The target was the bacterial putative endoribonuclease MazF.

Target sequence: MNRGEIWTVAGGVYAAKPRPAVIIQDDLFDGTSSVTVAPMTSALLDAPLMRIRIAGGGDRLSGLDHDSDVMVDKLTTVRRSSVHSRLGRLTAEQVVEVERAMMAFLGLAR

Starting minibinder sequence: MLLTKEQLRKIAEKMVKSEEALLKFVEALVGVGDPDHIEPARKFLQEQIKEGGVKVDTSGFSDEEIIELAEDLLDALQEVVREQ

Here is the predicted structure of the unmutated complex.
Amino acid sequence: MNRGEIWTVAGGVYAAKPRPAVIIQDDLFDGTSSVTVAPMTSALLDAPLMRIRIAGGGDRLSGLDHDSDVMVDKLTTVRRSSVHSRLGRLTAEQVVEVERAMMAFLGLAR
Amino acid sequence: MLLTKEQLRKIAEKMVKSEEALLKFVEALVGVGDPDHIEPARKFLQEQIKEGGVKVDTSGFSDEEIIELAEDLLDALQEVVREQ
């Protein structure tokens, strides 16, 4: 599991059914029983400060069936045992977009 | 408040110069809400205190005190960013 990868997550506060999430966790937090993630949703919303749109379908790197939003306003930790299947990953540019949005949401962007 | 505003400001002024430190802080801030992440977050915050030239040891802080420290430091960081 590496930052920028997209995995299915089930259980915890946000999902009873398997849902995609982006791994946010840095190596600093290696060895924890939990991992920091940004949940994703295909219920698209035009909220560019809190949502990063990732294209789905086709042979895309993300492995998503449908266009989905990364929800940077809902960062959370989930048990590693709740992380199941790797779908794909974000591009390097998309990782930068997510990182900037996380910082902007917390008032830390310059 | 566990640290003074001047101490928090020193740490924040150092941290805002490093995008990597800010990204790790975001993860630490989320992590203080999870008992499994408190110790990594404490270690990260202690490192930032040291990098800021502040002589405070967090090893004796309770989990609640680490959460308070993270929130106080968030406020200080937001102030520094706002002023730039």

All structures and outcomes described here were predicted by computation, not measured.

## Trial 1: K24V

The K24V substitution, in the binder's second helix, was predicted to be beneficial. Lysine had rested against target D26 and L28, whereas valine touched only D26. Among other shifts, binder E27 gained a hydrogen bond to target T36, so the benefit may have come from how the whole binder settled. V24 was carried forward.

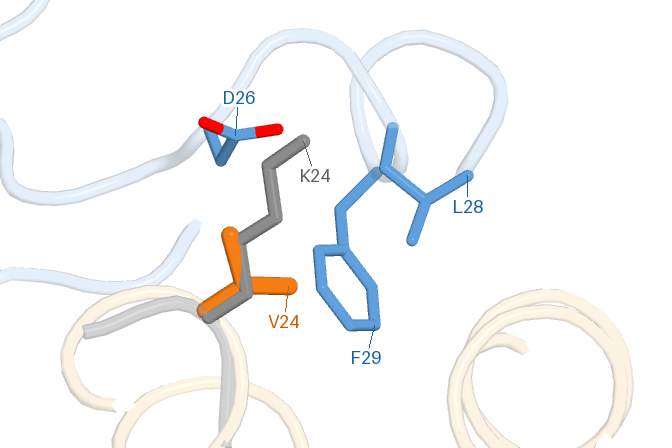
K24V with target D26, L28 and F29, showing the old side chain in gray, the new one in orange and target residues in blue. Dashes in these pictures mark polar contacts in a single prediction; the text follows the consensus of the predictions, so the two can differ.

## Trial 2: P40R

Relative to the best design so far, P40R made the predicted interaction far weaker. The proline, in the third helix, had lain against target F29, and with arginine the binder could not be placed reliably. A long, charged side chain probably suited that aromatic surface less than proline's compact ring. P40 stayed.

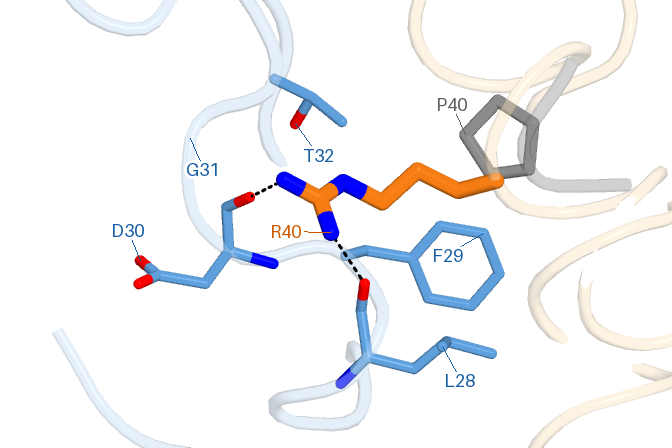
P40R with target L28, F29 and T32.

## Trial 3: H37Q

In the binder loop after the second helix, H37Q increased the predicted affinity. Glutamine preserved histidine's contacts with target F29 and T32 and its hydrogen bond to target S34, and added a bond to target T36. Its flexible amide, both donor and acceptor, may have reached these polar groups more easily. Q37 was kept.

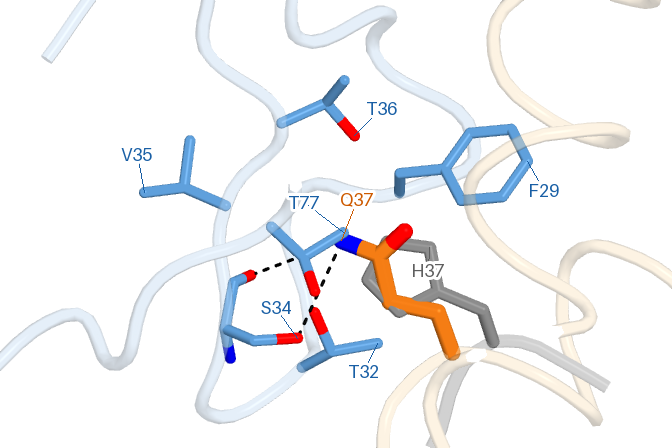
H37Q with target F29, T32, S34 and T36.

## Trial 4: V26I

For the V26I variant, binding was expected to be stronger than that of the best design so far. From the second helix, valine had reached only target L106, while isoleucine also met target M102, M103 and L108. One extra carbon apparently filled this hydrophobic patch more completely, and I26 was carried forward.

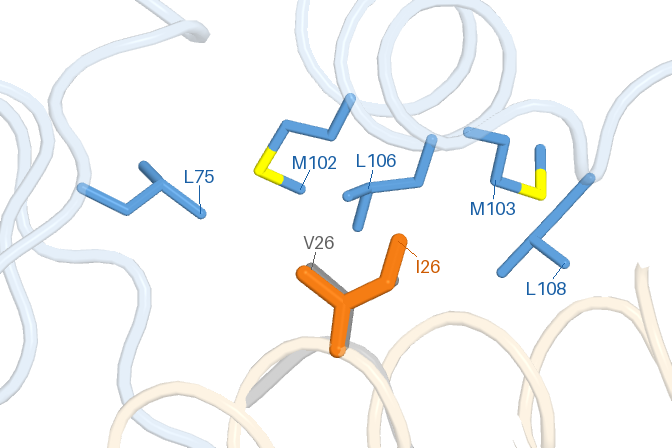
V26I with target M102, M103, L106 and L108.

## Trial 5: Q37E

For Q37E, the computed verdict was strongly detrimental. In the best design so far, glutamine touched target F29 and hydrogen-bonded to target S34. Glutamate still touched S34, but left F29 and bonded to target T32 instead. Although similar in shape, it cannot donate a side-chain hydrogen bond, and its charge may have been costly to bury. Q37 remained.

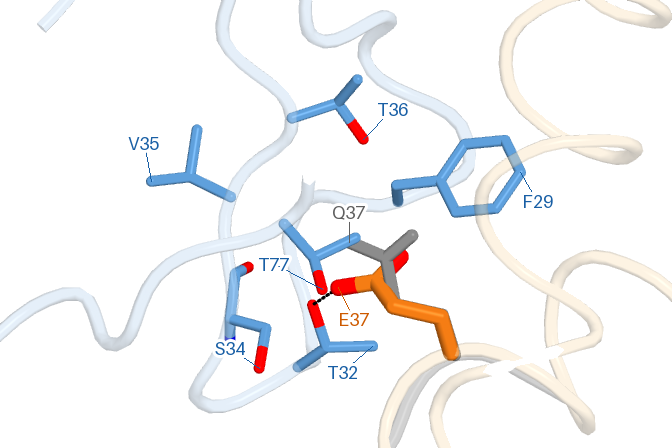
Q37E with target F29, T32 and S34.

## Trial 6: D34H

Compared with the best design so far, D34H greatly weakened the modelled interaction. This loop aspartate had hydrogen-bonded to target S34 and T77, whereas histidine merely leaned on T77. Binder E27 also lost its bond to target T36. A small carboxylate seemed better suited than a ring to bridging the serine and threonine, and D34 stayed.

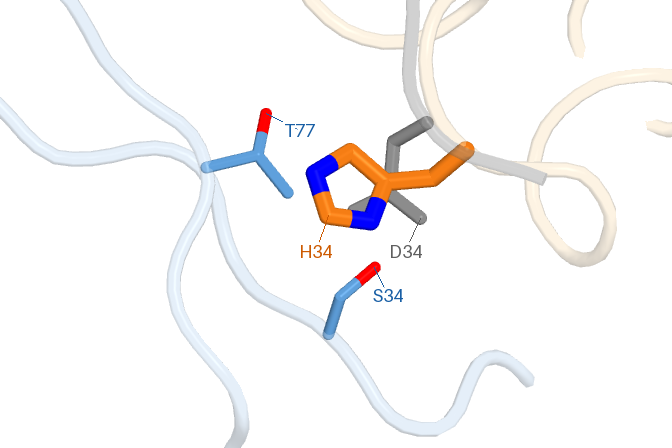
D34H with target S34 and T77.

## Trial 7: A28E

Within the binder's second helix, A28E sharply decreased the predicted affinity. Alanine had only grazed target F29, and the variant gave no dependable bound structure. Added bulk or charge beside that ring may have been responsible, though there were no new contacts to inspect. A28 was retained.

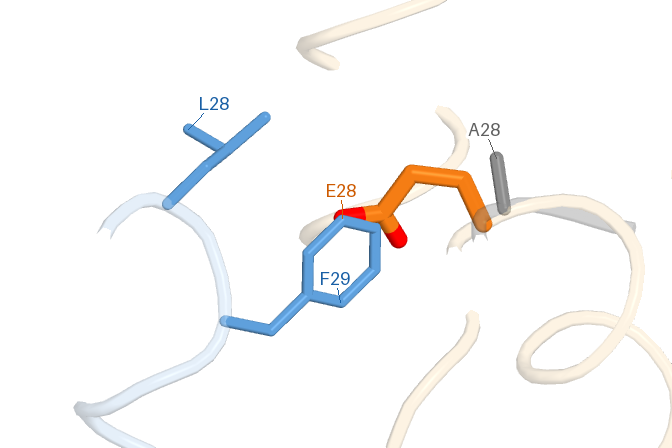
A28E, laid onto the earlier design's pose, with target L28 and F29.

## Trial 8: Q78K

With Q78K, binding was expected to be far weaker than in the best design so far. Glutamine, in the fourth helix, had hydrogen-bonded to the backbone of target L106. Lysine lost that bond and only skimmed target L106, G107 and L108. The amide's geometry probably mattered more than the contacts gained elsewhere, and Q78 stayed.

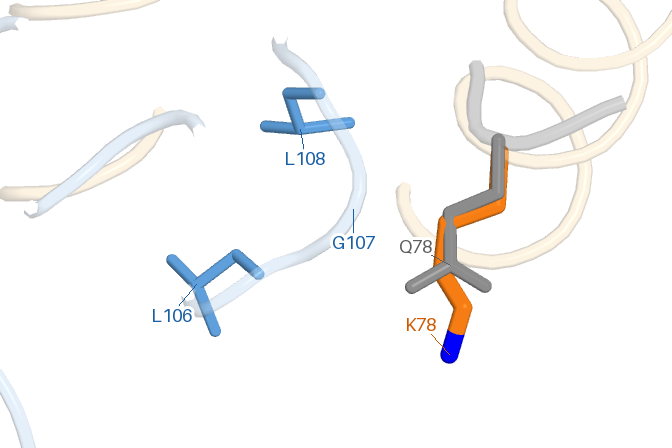
Q78K with target L106, G107 and L108.

## Trial 9: E19W

The prediction for E19W, in the second helix, was strongly detrimental. Glutamate had formed a salt bridge with target R100 and touched target M103. Tryptophan lay against both and also hydrogen-bonded to target E99. The broader contact apparently could not offset the lost charge pair or the difficulty of housing a large ring. The substitution was dropped.

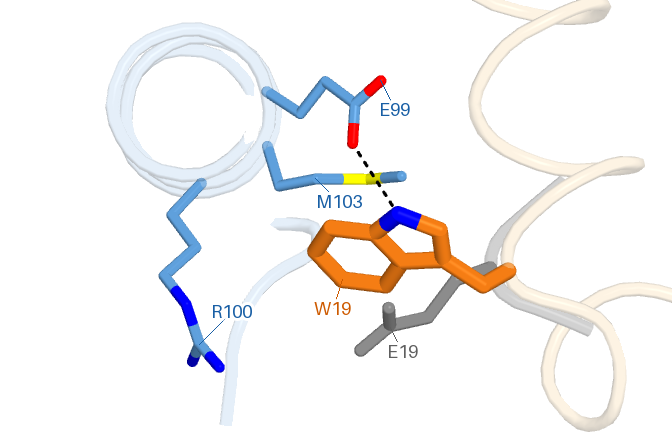
E19W with target E99, R100 and M103.

## Trial 10: L77E

Against the best design so far, L77E made the computed interaction much weaker. Leucine, in the fourth helix, had only brushed target L108, yet the variant had no trustworthy placement. So light a contact explained little; the charge may have disturbed the hydrophobic patch or the binder's own core. L77 remained.

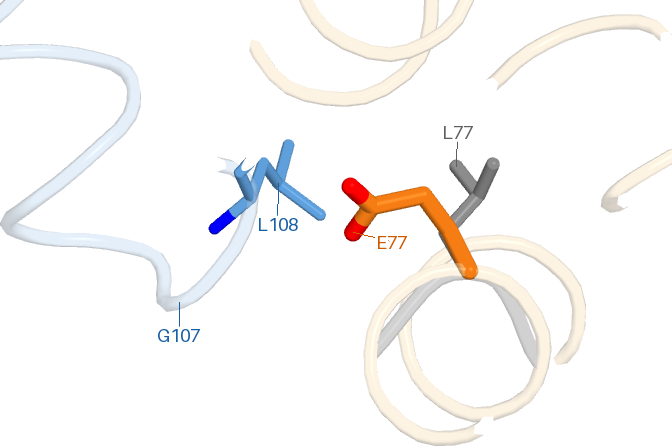
L77E, laid onto the earlier design's pose, with target G107 and L108.

## Trial 11: A28F

The A28F substitution greatly lowered the binder's predicted affinity. Like alanine, phenylalanine hardly reached target F29, while binder D34 and Q37 lost their hydrogen bonds to target T77 and S34, respectively. Together with A28E, this suggested little tolerance for a larger side chain, whether charged or hydrophobic. A28 stayed.

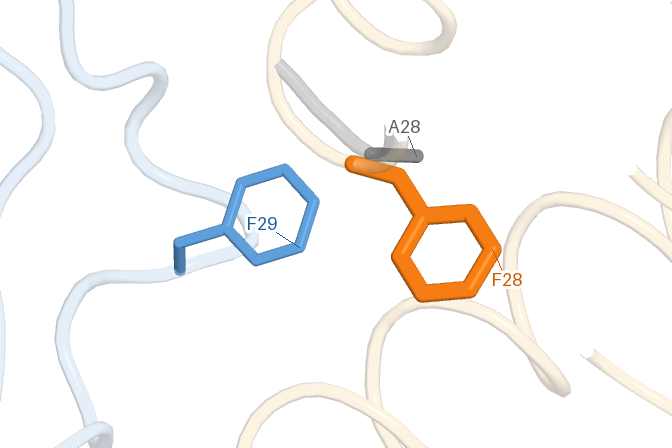
A28F with target F29.

## Trial 12: Q37F

For the Q37F variant, expected binding was on par with that of the best design so far. Phenylalanine gave up the hydrogen bond to target S34 but spread across target F29, T32, S34 and T77, while binder D34 lost its hold on that T77. Wider packing seemed to balance the lost bonds, suggesting that this site accepted a neutral ring more readily than glutamate's charge. Q37 was retained.

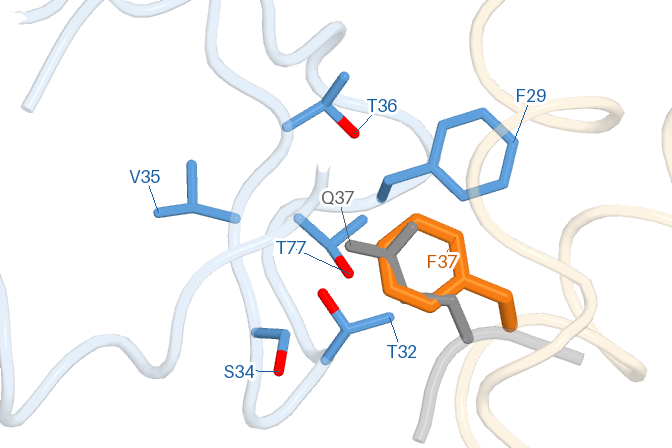
Q37F with target F29, T32, S34 and T77.

## Trial 13: D34T

The D34T variant was predicted to be detrimental. Threonine kept the hydrogen bond to target T77 but lost the one to target S34, although binder D36 picked up bonds to S34. This partial preservation of the polar network may explain why the setback was smaller than with histidine. D34 remained.

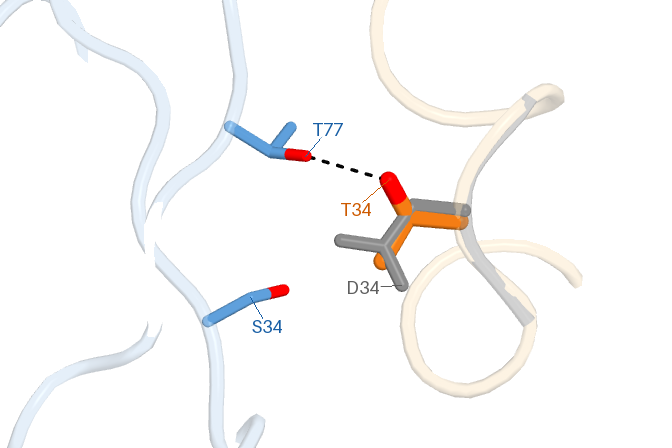
D34T with target S34 and T77.

## Trial 14: L29V, V30M, D36F and K43Q

Relative to the best design so far, L29V, V30M, D36F and K43Q together made the predicted interaction far weaker. In the second helix, binder L29 had grazed target L106, and binder V30 had sat against target L75 and T76. The binder's loop residue D36 had hydrogen-bonded to target S33 and formed a salt bridge with target R79, while its third-helix K43 had touched target L28.

No reliable complex emerged for the variant. Losing the salt bridge was one plausible cause, but no single substitution could be blamed, and all four were discarded.

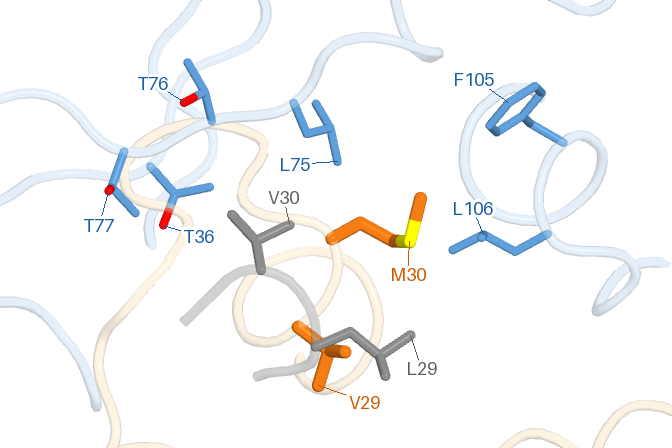
V30M and L29V, laid onto the earlier design's pose, with target L75, T76 and L106.

## Trial 15: E19D, E20K, L22K and E27N

Within the binder's second helix, E19D, E20K, L22K and E27N together increased the predicted affinity. Binder E20 had placed a negative charge near target D26, and K20 turned that repulsion into a salt bridge. Binder K22 kept leucine's contact with target M103 and added a hydrogen bond to the backbone of target L108, illustrating how lysine can offer both a nonpolar stem and a polar tip.

Binder N27 packed less widely than glutamate but preserved the hydrogen bonds to target T36 and the target D26 backbone, without a negative charge. Binder D19 still touched target M103 but lost the salt bridge to target R100. Better charge matching around target D26 was a likely contributor, although no substitution was tested alone. All four were carried forward.

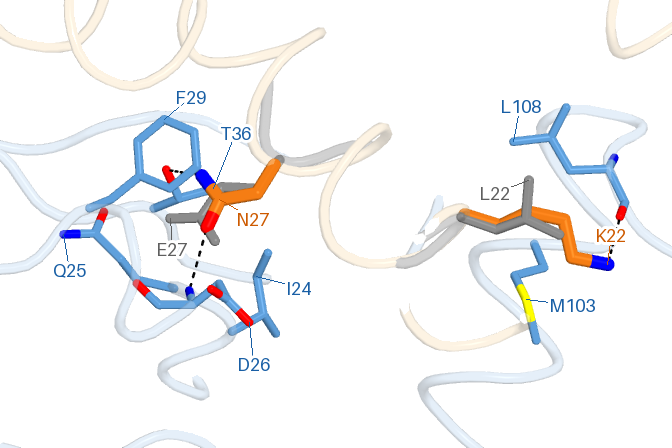
E27N and L22K with target D26, F29, T36, M103 and L108.

## Trial 16: V81T

For V81T, binding was expected to be about equal to that of the best design so far. Threonine, in the fourth helix, kept valine's contacts with target L108 and A109 and also reached target R110, while binder L77 slipped off L108. The similar branched shapes of valine and threonine probably made them interchangeable here. V81 stayed.

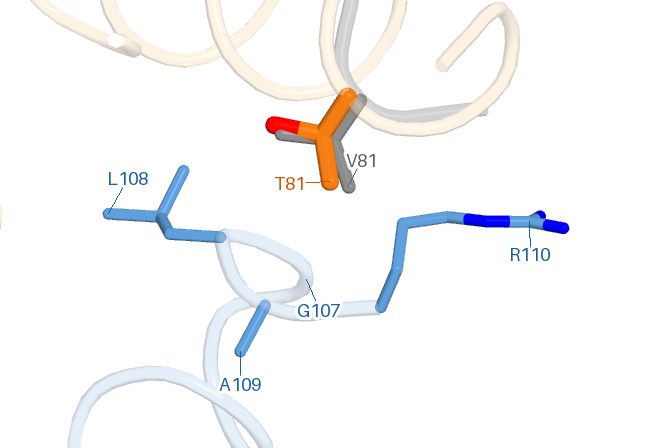
V81T with target L108, A109 and R110.

## Trial 17: F25L, A28Y, V30Y and D34L

For F25L, A28Y, V30Y and D34L combined, the computed verdict was strongly detrimental. Binder F25 and A28 had only lightly touched target L108 and F29, respectively. Binder V30 had nestled against target T36, L75 and T76, and binder D34 had bridged target S34 and T77.

The variant could not be positioned with any certainty. The tyrosines may have crowded the interface, and leucine could not supply aspartate's hydrogen bonds, but these effects could not be separated. None of the substitutions was kept.

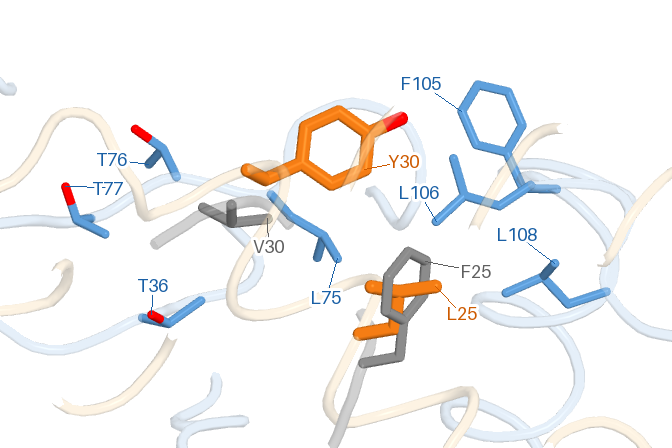
V30Y and F25L, laid onto the earlier design's pose, with target T36, L75, T76 and L108.

## The final design

The best design overall came from trial 15 and carried E19D, E20K, L22K, K24V, V26I, E27N and H37Q. It was predicted to bind far better than the starting design, with a confidently modelled interface.

Final sequence: MLLTKEQLRKIAEKMVKSDKAKLVFINALVGVGDPDQIEPARKFLQEQIKEGGVKVDTSGFSDEEIIELAEDLLDALQEVVREQ

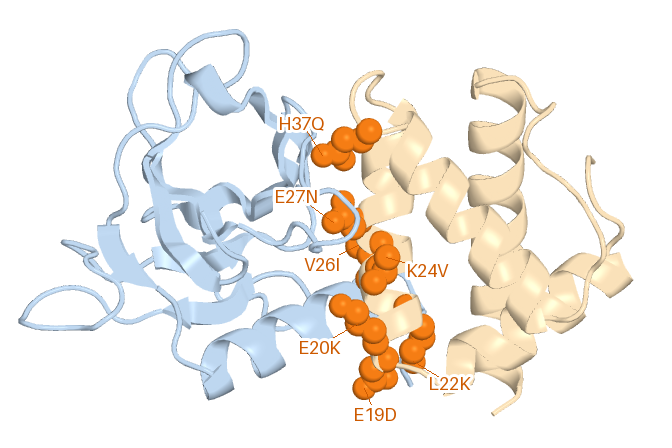
The final complex, with the target in pale blue, the binder in pale orange and side chains that differ from the start as orange spheres.

The predictions favored a second helix with moderately sized hydrophobic side chains: isoleucine at binder position 26 against target M102, M103, L106 and L108, and valine at 30 against target L75 and T76. Near target D26, they favored valine at binder position 24 and, as part of a combined change, lysine at 20 and neutral asparagine at 27.

In the binder's loop, they favored aspartate at 34 to bridge target S34 and T77, and glutamine or phenylalanine at 37, with binder D36 remaining paired to target R79. In the fourth helix, they favored glutamine at 78 for the target L106 backbone, with leucine at 77 and valine or threonine at 81 beside target L108.

The binder residues to avoid, by these predictions, were larger side chains at 28, histidine or threonine at 34, glutamate at 37 or 77, arginine at 40, lysine at 78 and tryptophan at 19.